Side-chain changes in a minibinder against DNA repair protein RecO

The target was the DNA repair protein RecO from the Patescibacteria group, and the sequence used may represent a single domain of it. Its binding site was largely helical, with strands and loops at one end, and combined many lysines and arginines with several asparagines and some hydrophobic side chains.

Target sequence: MHHIYHTEGIILGSKNFGESGRYYSIFTRNLGMVYASAQGVRKMSSKLRFILQDFACVKIDLVQGKDFWRVTSASKGNILERLSKNPETFAVVSNIANLLKRLLAGIEPNETLFIDLINGLSVLETAQKEEDLRNIEAVIVLRILNNLGYIGGNEMLQSLVKSPFEPNLIFKASKSRKEVLRQINKALKETHL

The starting design was a helical minibinder of 63 residues: MSEEDKEDLKKEKIKELAQLEFRLRAIEEQLDDADEEEKKELKKQYKAIFKEIKKLYNELFGN

Computed backbone of the complex, before any changes:
């Protein structure tokens, strides 16, 4: 009996797998970071190929296999559709994806981080100014590191990591940008990356 | 290596480059307010990261 898991996820990367499939790195709401194959997705007629694009937010059905997960179906989540339209926004998401793939090596659900990330990316998607993109990027990175336990106690930055991810947060981050970056640099050095 | 495999590899290198560029910018923005001991450590980190960026950039865009 195969149990089908239904969750939301964001595609962080993919590569070819076997003769006709692809292998996806997916950060999911309910299953943490999963690695899943999809058969036949490389065919030109496959709807899954166009749904499972890097940085797409998707609704996805998974079956747990012996060595890795298997995608049984997927559909667009109707959010975060513009992350790839702007090169500067794409660079920010690329940084965040690389960070997540490195830090979420162990499979453990982290719904709080997932929801927070989706909210941060939604704010990122609407930003117009490069300065705003850079401040949003720094706050997203800070909050990822904090959720995962890499940020020590720092009362100055408490509101940046505990508040809802809303546009006003970005103005506050801009006023503390140097301290935010210092804490990020310290944390990244201590993770040994 | 197939064209699809080359494109997948390029995408992964671009993600790595984006992270390194973020780290380099973070170091650059800290240098103005750093004391002499902090500057020494930051410049050491800067050189290491810059070397990695140059390598990736050449792999992605070099002839």
């Amino acid at each position: 009996m195969h149990h089908i898991y239904h969750t939301e996820g964001i595609i962080l990367g993919s590569k070819n797998f076997g003769e006709s499939g692809r292998y996806y790195s997916i950060f999911t709401r309910n299953l943490g970071m999963v690695y899943a194959s999809a058969q036949g997705v490389r065919k030109m007629s496959s709807k899954l190929r166009f749904i499972l694009q890097d940085f797409a937010c998707v609704k996805i059905d998974l079956v747990q296999g012996k060595d890795f997960w298997r995608v049984t179906s997927a559909s667009k989540g109707n959010i975060l559709e513009r992350l790839s339209k702007n090169p500067e926004t794409f660079a920010v998401v690329s940084n965040i994806a690389n960070l997540l793939k490195r830090l979420l090596a162990g499979i453990e659900p982290n719904e709080t981080l997932f929801i927070d990330l989706i909210n941060g990316l939604s704010v990122l998607e609407t930003a117009q100014k490069e300065e705003d993109l850079r401040n949003i990027e720094a706050v997203i990175v800070l909050r990822i590191l904090n959720n995962l336990g890499y940020i020590g106690g720092n009362e100055m930055l408490q509101s940046l990591v505990k508040s809802p991810f809303e546009p006003n947060l970005i103005f506050k981050a801009s006023k503390s940008r140097k301290e935010v970056l210092r804490q990020i640099n310290k944390a990244l050095k201590e993770t040994h990356l | 290596m197939s064209e699809e495999d080359k494109e997948d590899l390029k995408k992964e290198k671009i993600k790595e480059l984006a992270q390194l560029e973020f780290r380099l910018r973070a170091i650059e923005e800290q240098l103005d307010d750093a004391d002499e001991e902090e500057k020494k450590e930051l410049k050491k980190q800067y050189k290491a990261i810059f070397k990695e960026i140059k390598k990736l950039y050449n792999e992605l865009f070099g002839n």

All structures and outcomes described here were computed, and none was measured. A script chose the changes, and each trial was built on and compared with the best design up to that point, called the working design.

The first trial, Glu12Met/Ala26Gly, decreased predicted affinity sharply. In the binder's first helix, Glu12 had formed a salt bridge with target Lys101, and Ala26 had rested against target Leu181. The variant could not be placed reliably on the target. Methionine cannot supply the charge, and glycine gives up both a methyl group and helix stability, so either change could have been responsible.

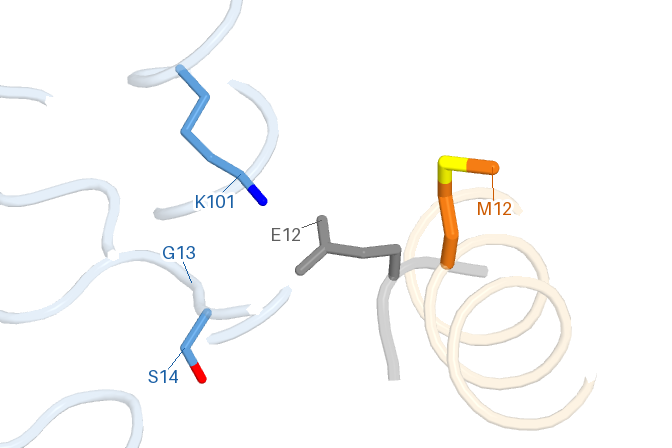
Glu12Met near target Gly13, Ser14 and Lys101, with the old side chain in gray, the new one in orange and target residues in blue. Here and below, any dashes link polar atoms that lie close in one sampled model; the text follows the consensus of the predictions, so the two can differ.

Glu4Arg/Asp5Asn/Phe22Leu scored far below the starting design. Binder Glu4 had paired with target Arg42 and Arg49 and, like Asp5, had hydrogen-bonded to target Asn16. Binder Phe22 had nestled among target Asn95, Glu137, Ala138, Val141 and Ile184. No dependable binding geometry emerged. An arginine facing arginines would be repelled, and leucine may have underfilled the space left by the ring, but these effects were not separated.

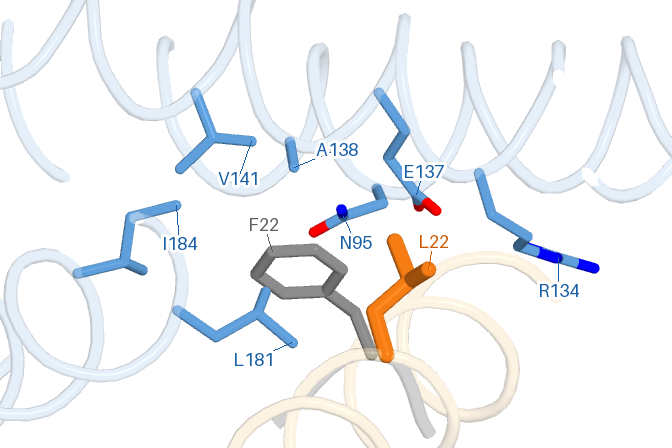
Phe22Leu, laid onto the earlier design's pose, among target Asn95, Glu137, Ala138, Val141 and Ile184.

With Asp8Asn/Phe22Tyr/Arg25Leu, predicted affinity was much lower. Binder Asp8 had made a salt bridge with target Arg22, while binder Arg25 had lain against the like-charged target Arg134. The variant's placement was uncertain. Any relief of that repulsion was presumably outweighed by other costs, such as neutralizing position 8 or fitting a hydroxyl into the partly hydrophobic surroundings of position 22.

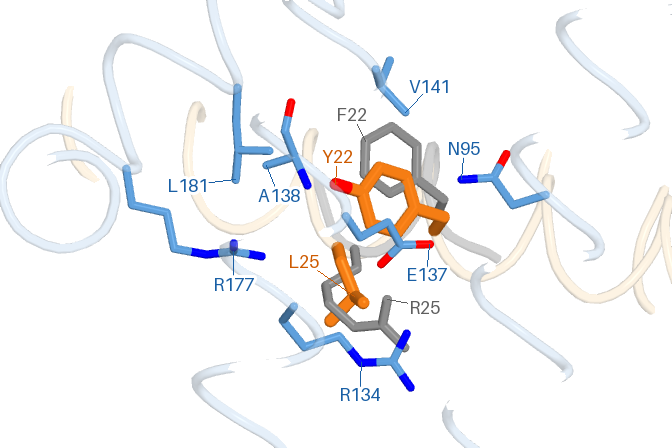
Phe22Tyr and Arg25Leu, laid onto the earlier design's pose, with target Asn95, Arg134, Glu137 and Val141.

Asp5Leu/Ala18Tyr/Gln19Tyr brought a large decrease in predicted affinity. Binder Ala18 had sat against target Ser94 and Asn95, and binder Gln19 had hydrogen-bonded to target Asn98 and Arg102. The modelled complex was too uncertain to interpret. Adjacent tyrosines may have been too bulky where the helices approached closely, and leucine could not replace the hydrogen bond from Asp5 to target Asn16.

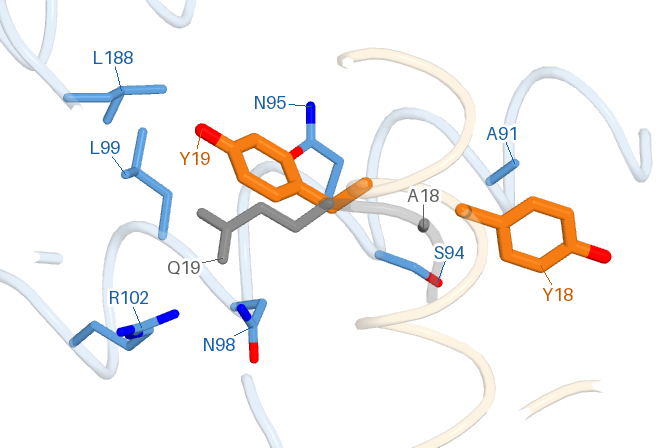
Gln19Tyr and Ala18Tyr, laid onto the earlier design's pose, beside target Ser94, Asn95, Asn98 and Arg102.

With Ile14Met/Gln19Ser, predicted affinity increased, and this variant became the working design. Binder Ser19 gave up glutamine's hydrogen bond to target Arg102 but still bonded to target Asn98, and it engaged both the side chain and backbone of target Asn95. A short hydroxyl side chain seems well suited to such a close, polar contact. Binder position 14 had no lasting target contact before or after, which makes serine the likelier cause, although it was not tested alone.

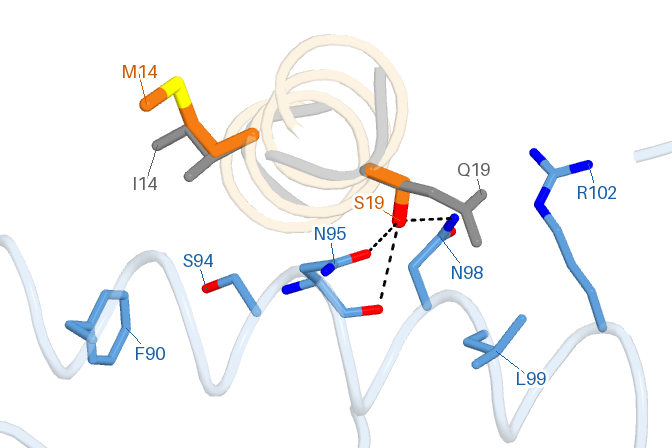
Gln19Ser and Ile14Met with target Phe90, Ser94, Asn95, Asn98 and Arg102.

Lys15Val/Gln30Ala/Asn58Asp left predicted affinity about the same and was not kept. Binder Lys15 had paired with target Asp54, hydrogen-bonded to the backbone of target Leu12 and touched target Phe55 and Ser94, but it had also been close to the positive target Lys101. Valine simply rested on target Ser94 and Asn98, and the bridge from binder Glu12 to Lys101 disappeared. Binder Ala30 touched target Leu181 as well as Arg182, while position 58 stayed out of the interface. New packing and reduced repulsion may have balanced the lost polar contacts.

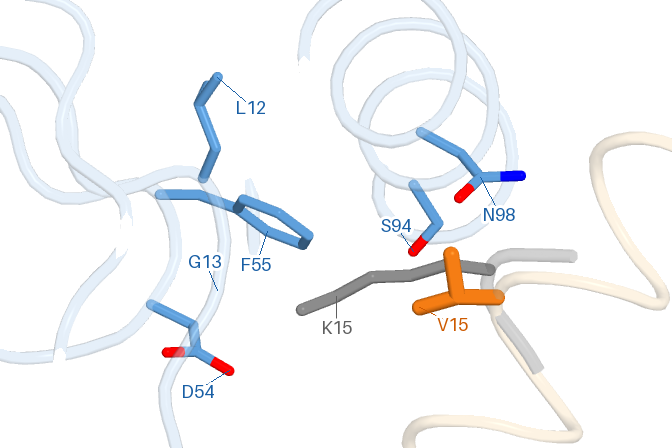
Lys15Val with target Leu12, Asp54, Phe55, Ser94 and Asn98.

Glu12Ile/Ala18Val/Arg23Ala scored far below the working design. The changes removed the binder's partner for target Lys101, enlarged the alanine facing target Ser94 and Asn95, and shortened an arginine that had reached target Leu188 and the backbone of Leu193. No trustworthy complex was obtained. Isoleucine and valine branch near the backbone and may have suited this helix poorly, but the cause remained unresolved.

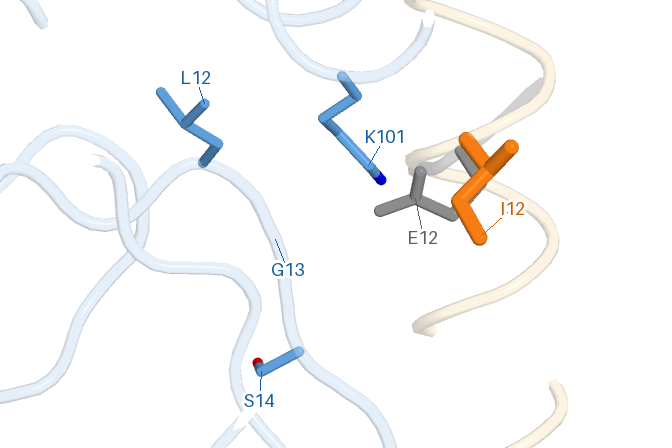
Glu12Ile, laid onto the earlier design's pose, near target Leu12, Gly13, Ser14 and Lys101.

For Asp8Leu/Lys15His, predicted affinity was lower. Binder Leu8 lay against target Lys15 and Asn16 but lacked aspartate's salt bridge to target Arg22 and its hydrogen bond to the Asn16 backbone. Binder His15 exchanged the links to target Asp54 and Leu12 for a hydrogen bond to target Lys101. Since an earlier variant had tolerated losing this lysine, the missing carboxylate at position 8 was the more plausible cost.

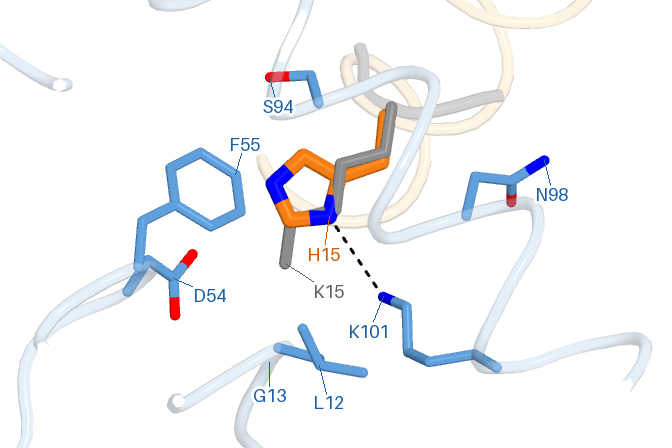
Lys15His with target Asp54, Phe55, Ser94 and Lys101.

Asp8Trp/Gln45Asp decreased predicted affinity. Binder Trp8 touched only target Lys15, leaving the polar contacts of aspartate unreplaced. In the binder's second helix, position 45 traded a hydrogen bond with target Asn185 for a salt bridge with target Lys189, and elsewhere binder Lys15 lost its pairing with target Asp54. The result was consistent with a need for charge over bulk at position 8, though Asp45 may have contributed.

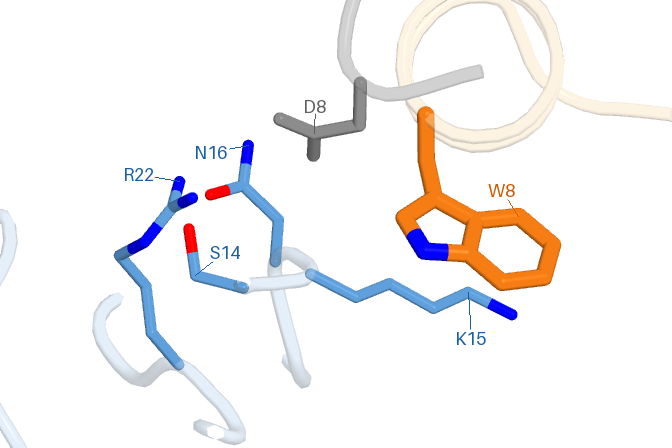
Asp8Trp beside target Ser14, Lys15, Asn16 and Arg22.

The next trial, Asp8Gly/Glu12Ser/Gln30Tyr, scored below the working design. Binder Gly8 and Ser12 no longer held on to the target, whereas Tyr30 spread over target Lys178, Leu181 and Arg182 and hydrogen-bonded to Asn185. The binder shifted, and its Glu4 lost its polar links to target Asn16 and Arg42. Broader contact at one end of the helix apparently did not repay the losses at the other.

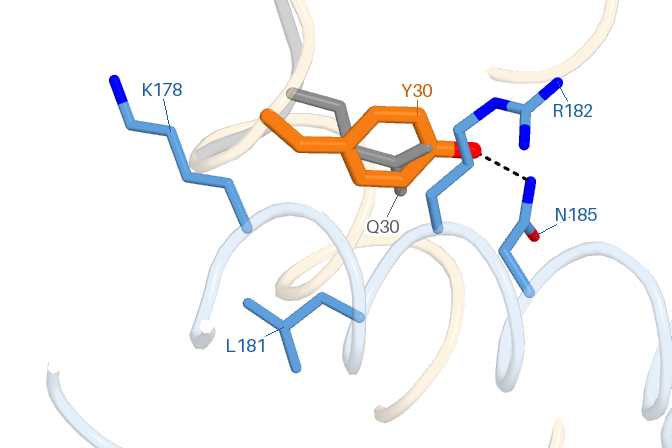
Gln30Tyr with target Lys178, Leu181, Arg182 and Asn185.

With Ser19Gln/Ala26Ser, predicted affinity was far lower. The changes removed the binder serine that had bonded to target Asn95 and put a polar group where alanine had met target Leu181. The variant had no well-defined position on the target. The decrease fitted a preference for serine at 19, but the starting design had formed a defined complex with glutamine there, so the reversion alone may not explain it.

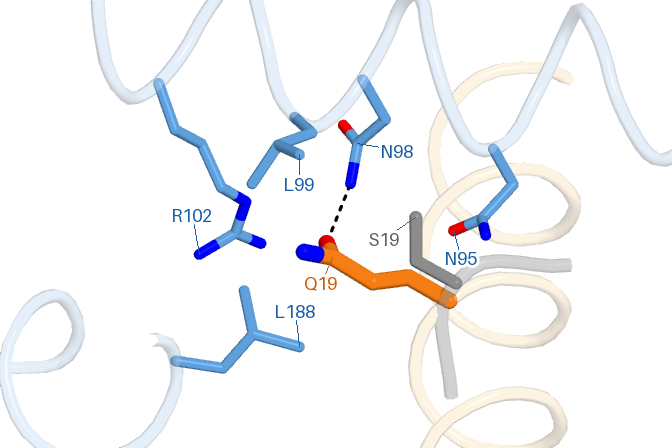
Ser19Gln near target Asn95, Asn98, Leu99 and Arg102.

Gln30Thr/Ala34Glu/Glu41Asp scored above the working design and replaced it. Where binder Gln30 had touched only target Arg182, threonine also met target Lys178 and Leu181 and hydrogen-bonded to Asn185. That asparagine gained a bond to the backbone of binder Ala26 and lost its bond to binder Gln45. In the binder's loop, Glu34 formed a new salt bridge with target Arg182, while Asp41 in the second helix preserved the pairing with target Lys189. Closer packing and an added acid beside a basic patch could both have helped.

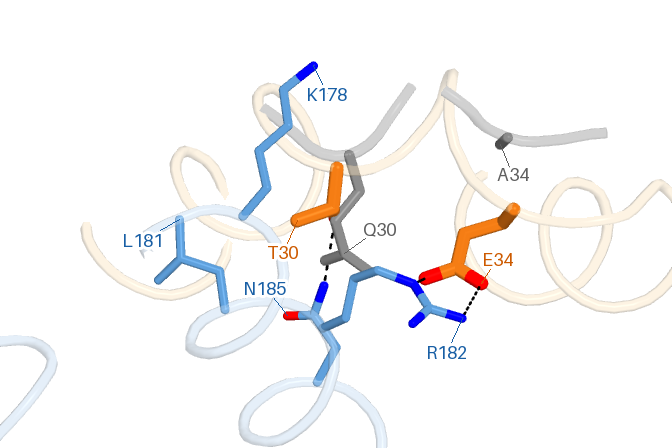
Gln30Thr and Ala34Glu with target Lys178, Leu181, Arg182 and Asn185.

After Lys15Gly/Glu21Gln/Glu38Thr, predicted affinity was essentially unchanged, and the working design stood. Binder Gly15 only grazed target Ser94 and Asn98, and binder Glu12 lost its bridge to target Lys101. Positions 21 and 38 made no persistent contact in either form. Despite its many interactions, the lysine seemed to give little net benefit, perhaps because of nearby positive charge and the cost of removing water from its amino group.

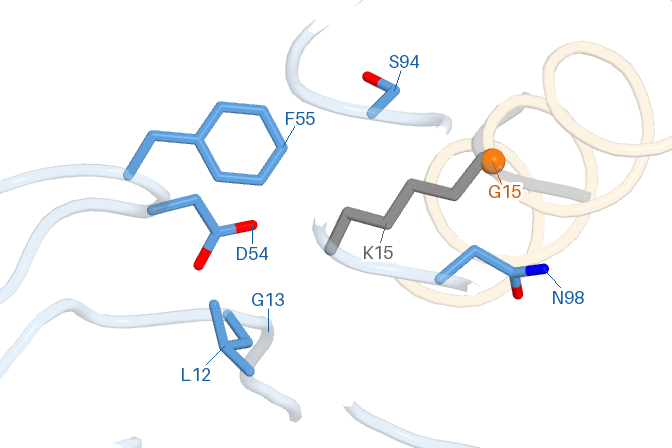
Lys15Gly with target Asp54, Phe55, Ser94 and Asn98.

Ala26Ser/Asp35Glu scored about level with the working design and was set aside. Binder Ser26 hydrogen-bonded to target Asn185 but lost alanine's contact with target Leu181, and loop position 35 remained clear of the target. Serine was thus tolerated here, suggesting that the large decrease with Ser19Gln/Ala26Ser depended on Gln19 or on the different neighbouring residues of that design.

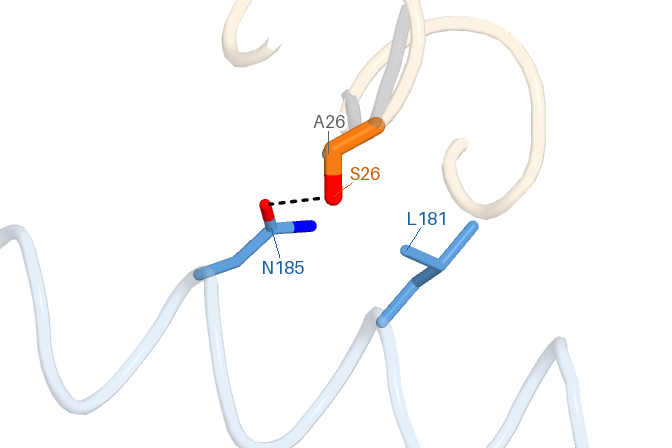
Ala26Ser beside target Leu181 and Asn185.

Lys15His/Glu29Arg/Asp33Gln gave a lower predicted affinity. Binder Arg29 still touched target Leu181, but it set a positive charge beside target Arg177, glutamate's former partner. Binder Gln33 contacted target Lys178 without a salt bridge, and binder His15 kept only the packing against target Phe55 and Ser94. Charge reversal at 29 offered the simplest explanation, although both variants containing His15 scored lower and histidine could not be cleared.

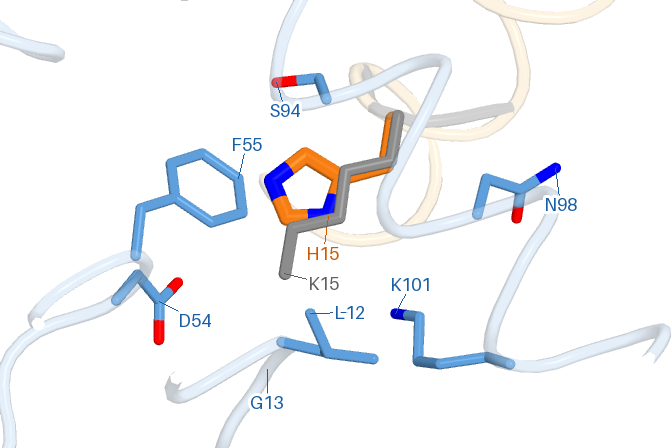
Lys15His among target Leu12, Asp54, Phe55, Ser94 and Lys101.

Asp33Ser/Glu34Asp made no appreciable difference to predicted affinity and was not carried forward. The binder's bridges from these positions to target Lys178 and Arg182 vanished, but its Asp32 took over the pairing with Lys178. Neighbouring acids seemed able to stand in for one another. The result also hinted that the Glu34 bridge was not the main source of the earlier increase.

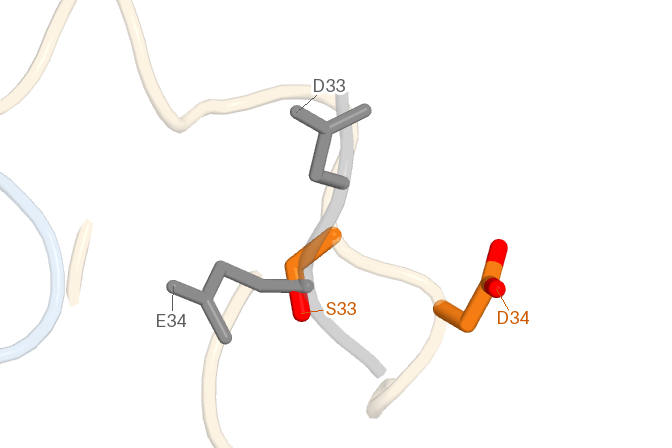
Glu34Asp and Asp33Ser, with the old binder laid onto the new pose and no target residue near enough to draw.

With Lys15Thr/Asp33Val, predicted affinity stayed much the same, and the working design was retained. Binder Thr15 lay against target Ser94 and Asn98, binder Ala18 moved its contact to target Ala91, and the bridge from binder Glu12 to target Lys101 was lost. Binder Val33 scarcely reached target Arg182, but its neighbour Asp32 paired with target Lys178 and Arg182, again suggesting compensation.

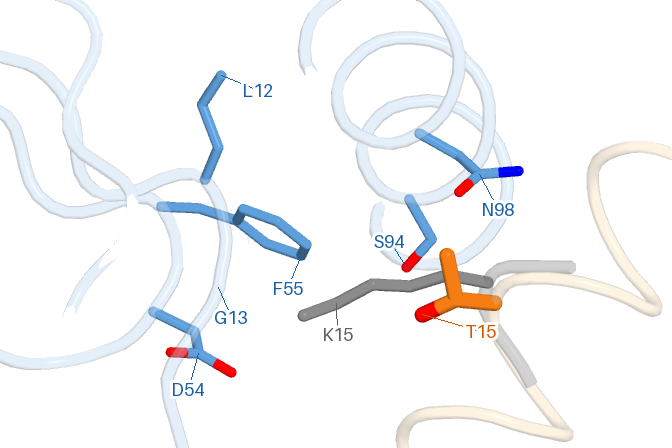
Lys15Thr with target Asp54, Phe55, Ser94 and Asn98.

The best design overall carried Ile14Met/Gln19Ser/Gln30Thr/Ala34Glu/Glu41Asp. Its predicted affinity was far higher than that of the starting design, and its interface was modelled with confidence.

Final sequence: MSEEDKEDLKKEKMKELASLEFRLRAIEETLDDEDEEEKKDLKKQYKAIFKEIKKLYNELFGN

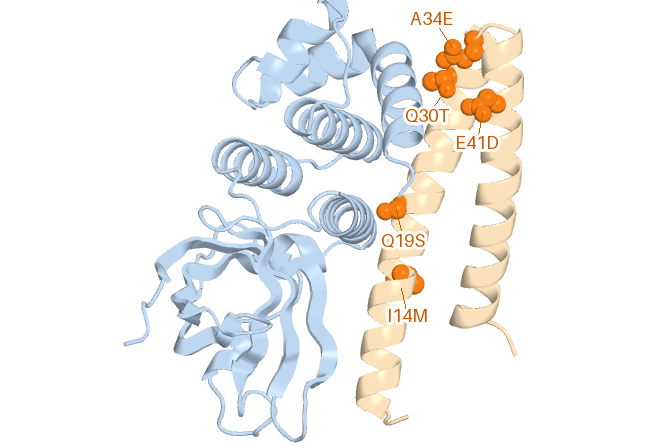
The whole final complex, with the target in pale blue, the binder in pale orange and side chains that differ from the start as orange spheres.

The predictions favored a binder whose first helix presented compact side chains and a phenylalanine in the middle, with acids toward both ends. In the middle, this meant Ala18 and Ser19 against the target's Ser94, Asn95 and Asn98, and Phe22 against target Val141 and Ile184, followed by Ala26 and Thr30 beside target Leu181 and Asn185. At one end, binder Glu4 and Asp8 met target Arg42 and Arg22, and every variant lacking Asp8 scored lower. At the other, binder Glu29 met target Arg177, acids among positions 32 to 34 served target Lys178 and Arg182, and an acid at 41 met target Lys189. Binder position 15 was permissive, accepting valine, threonine or glycine.

Because changes always came in groups, what to avoid is an inference. The predictions disfavored variants that put arginine at binder position 4 or 29, removed the acid at 8, enlarged 18 or 19, or replaced Phe22. Variants replacing Glu12 also scored lower, although its salt bridge could be lost without evident cost.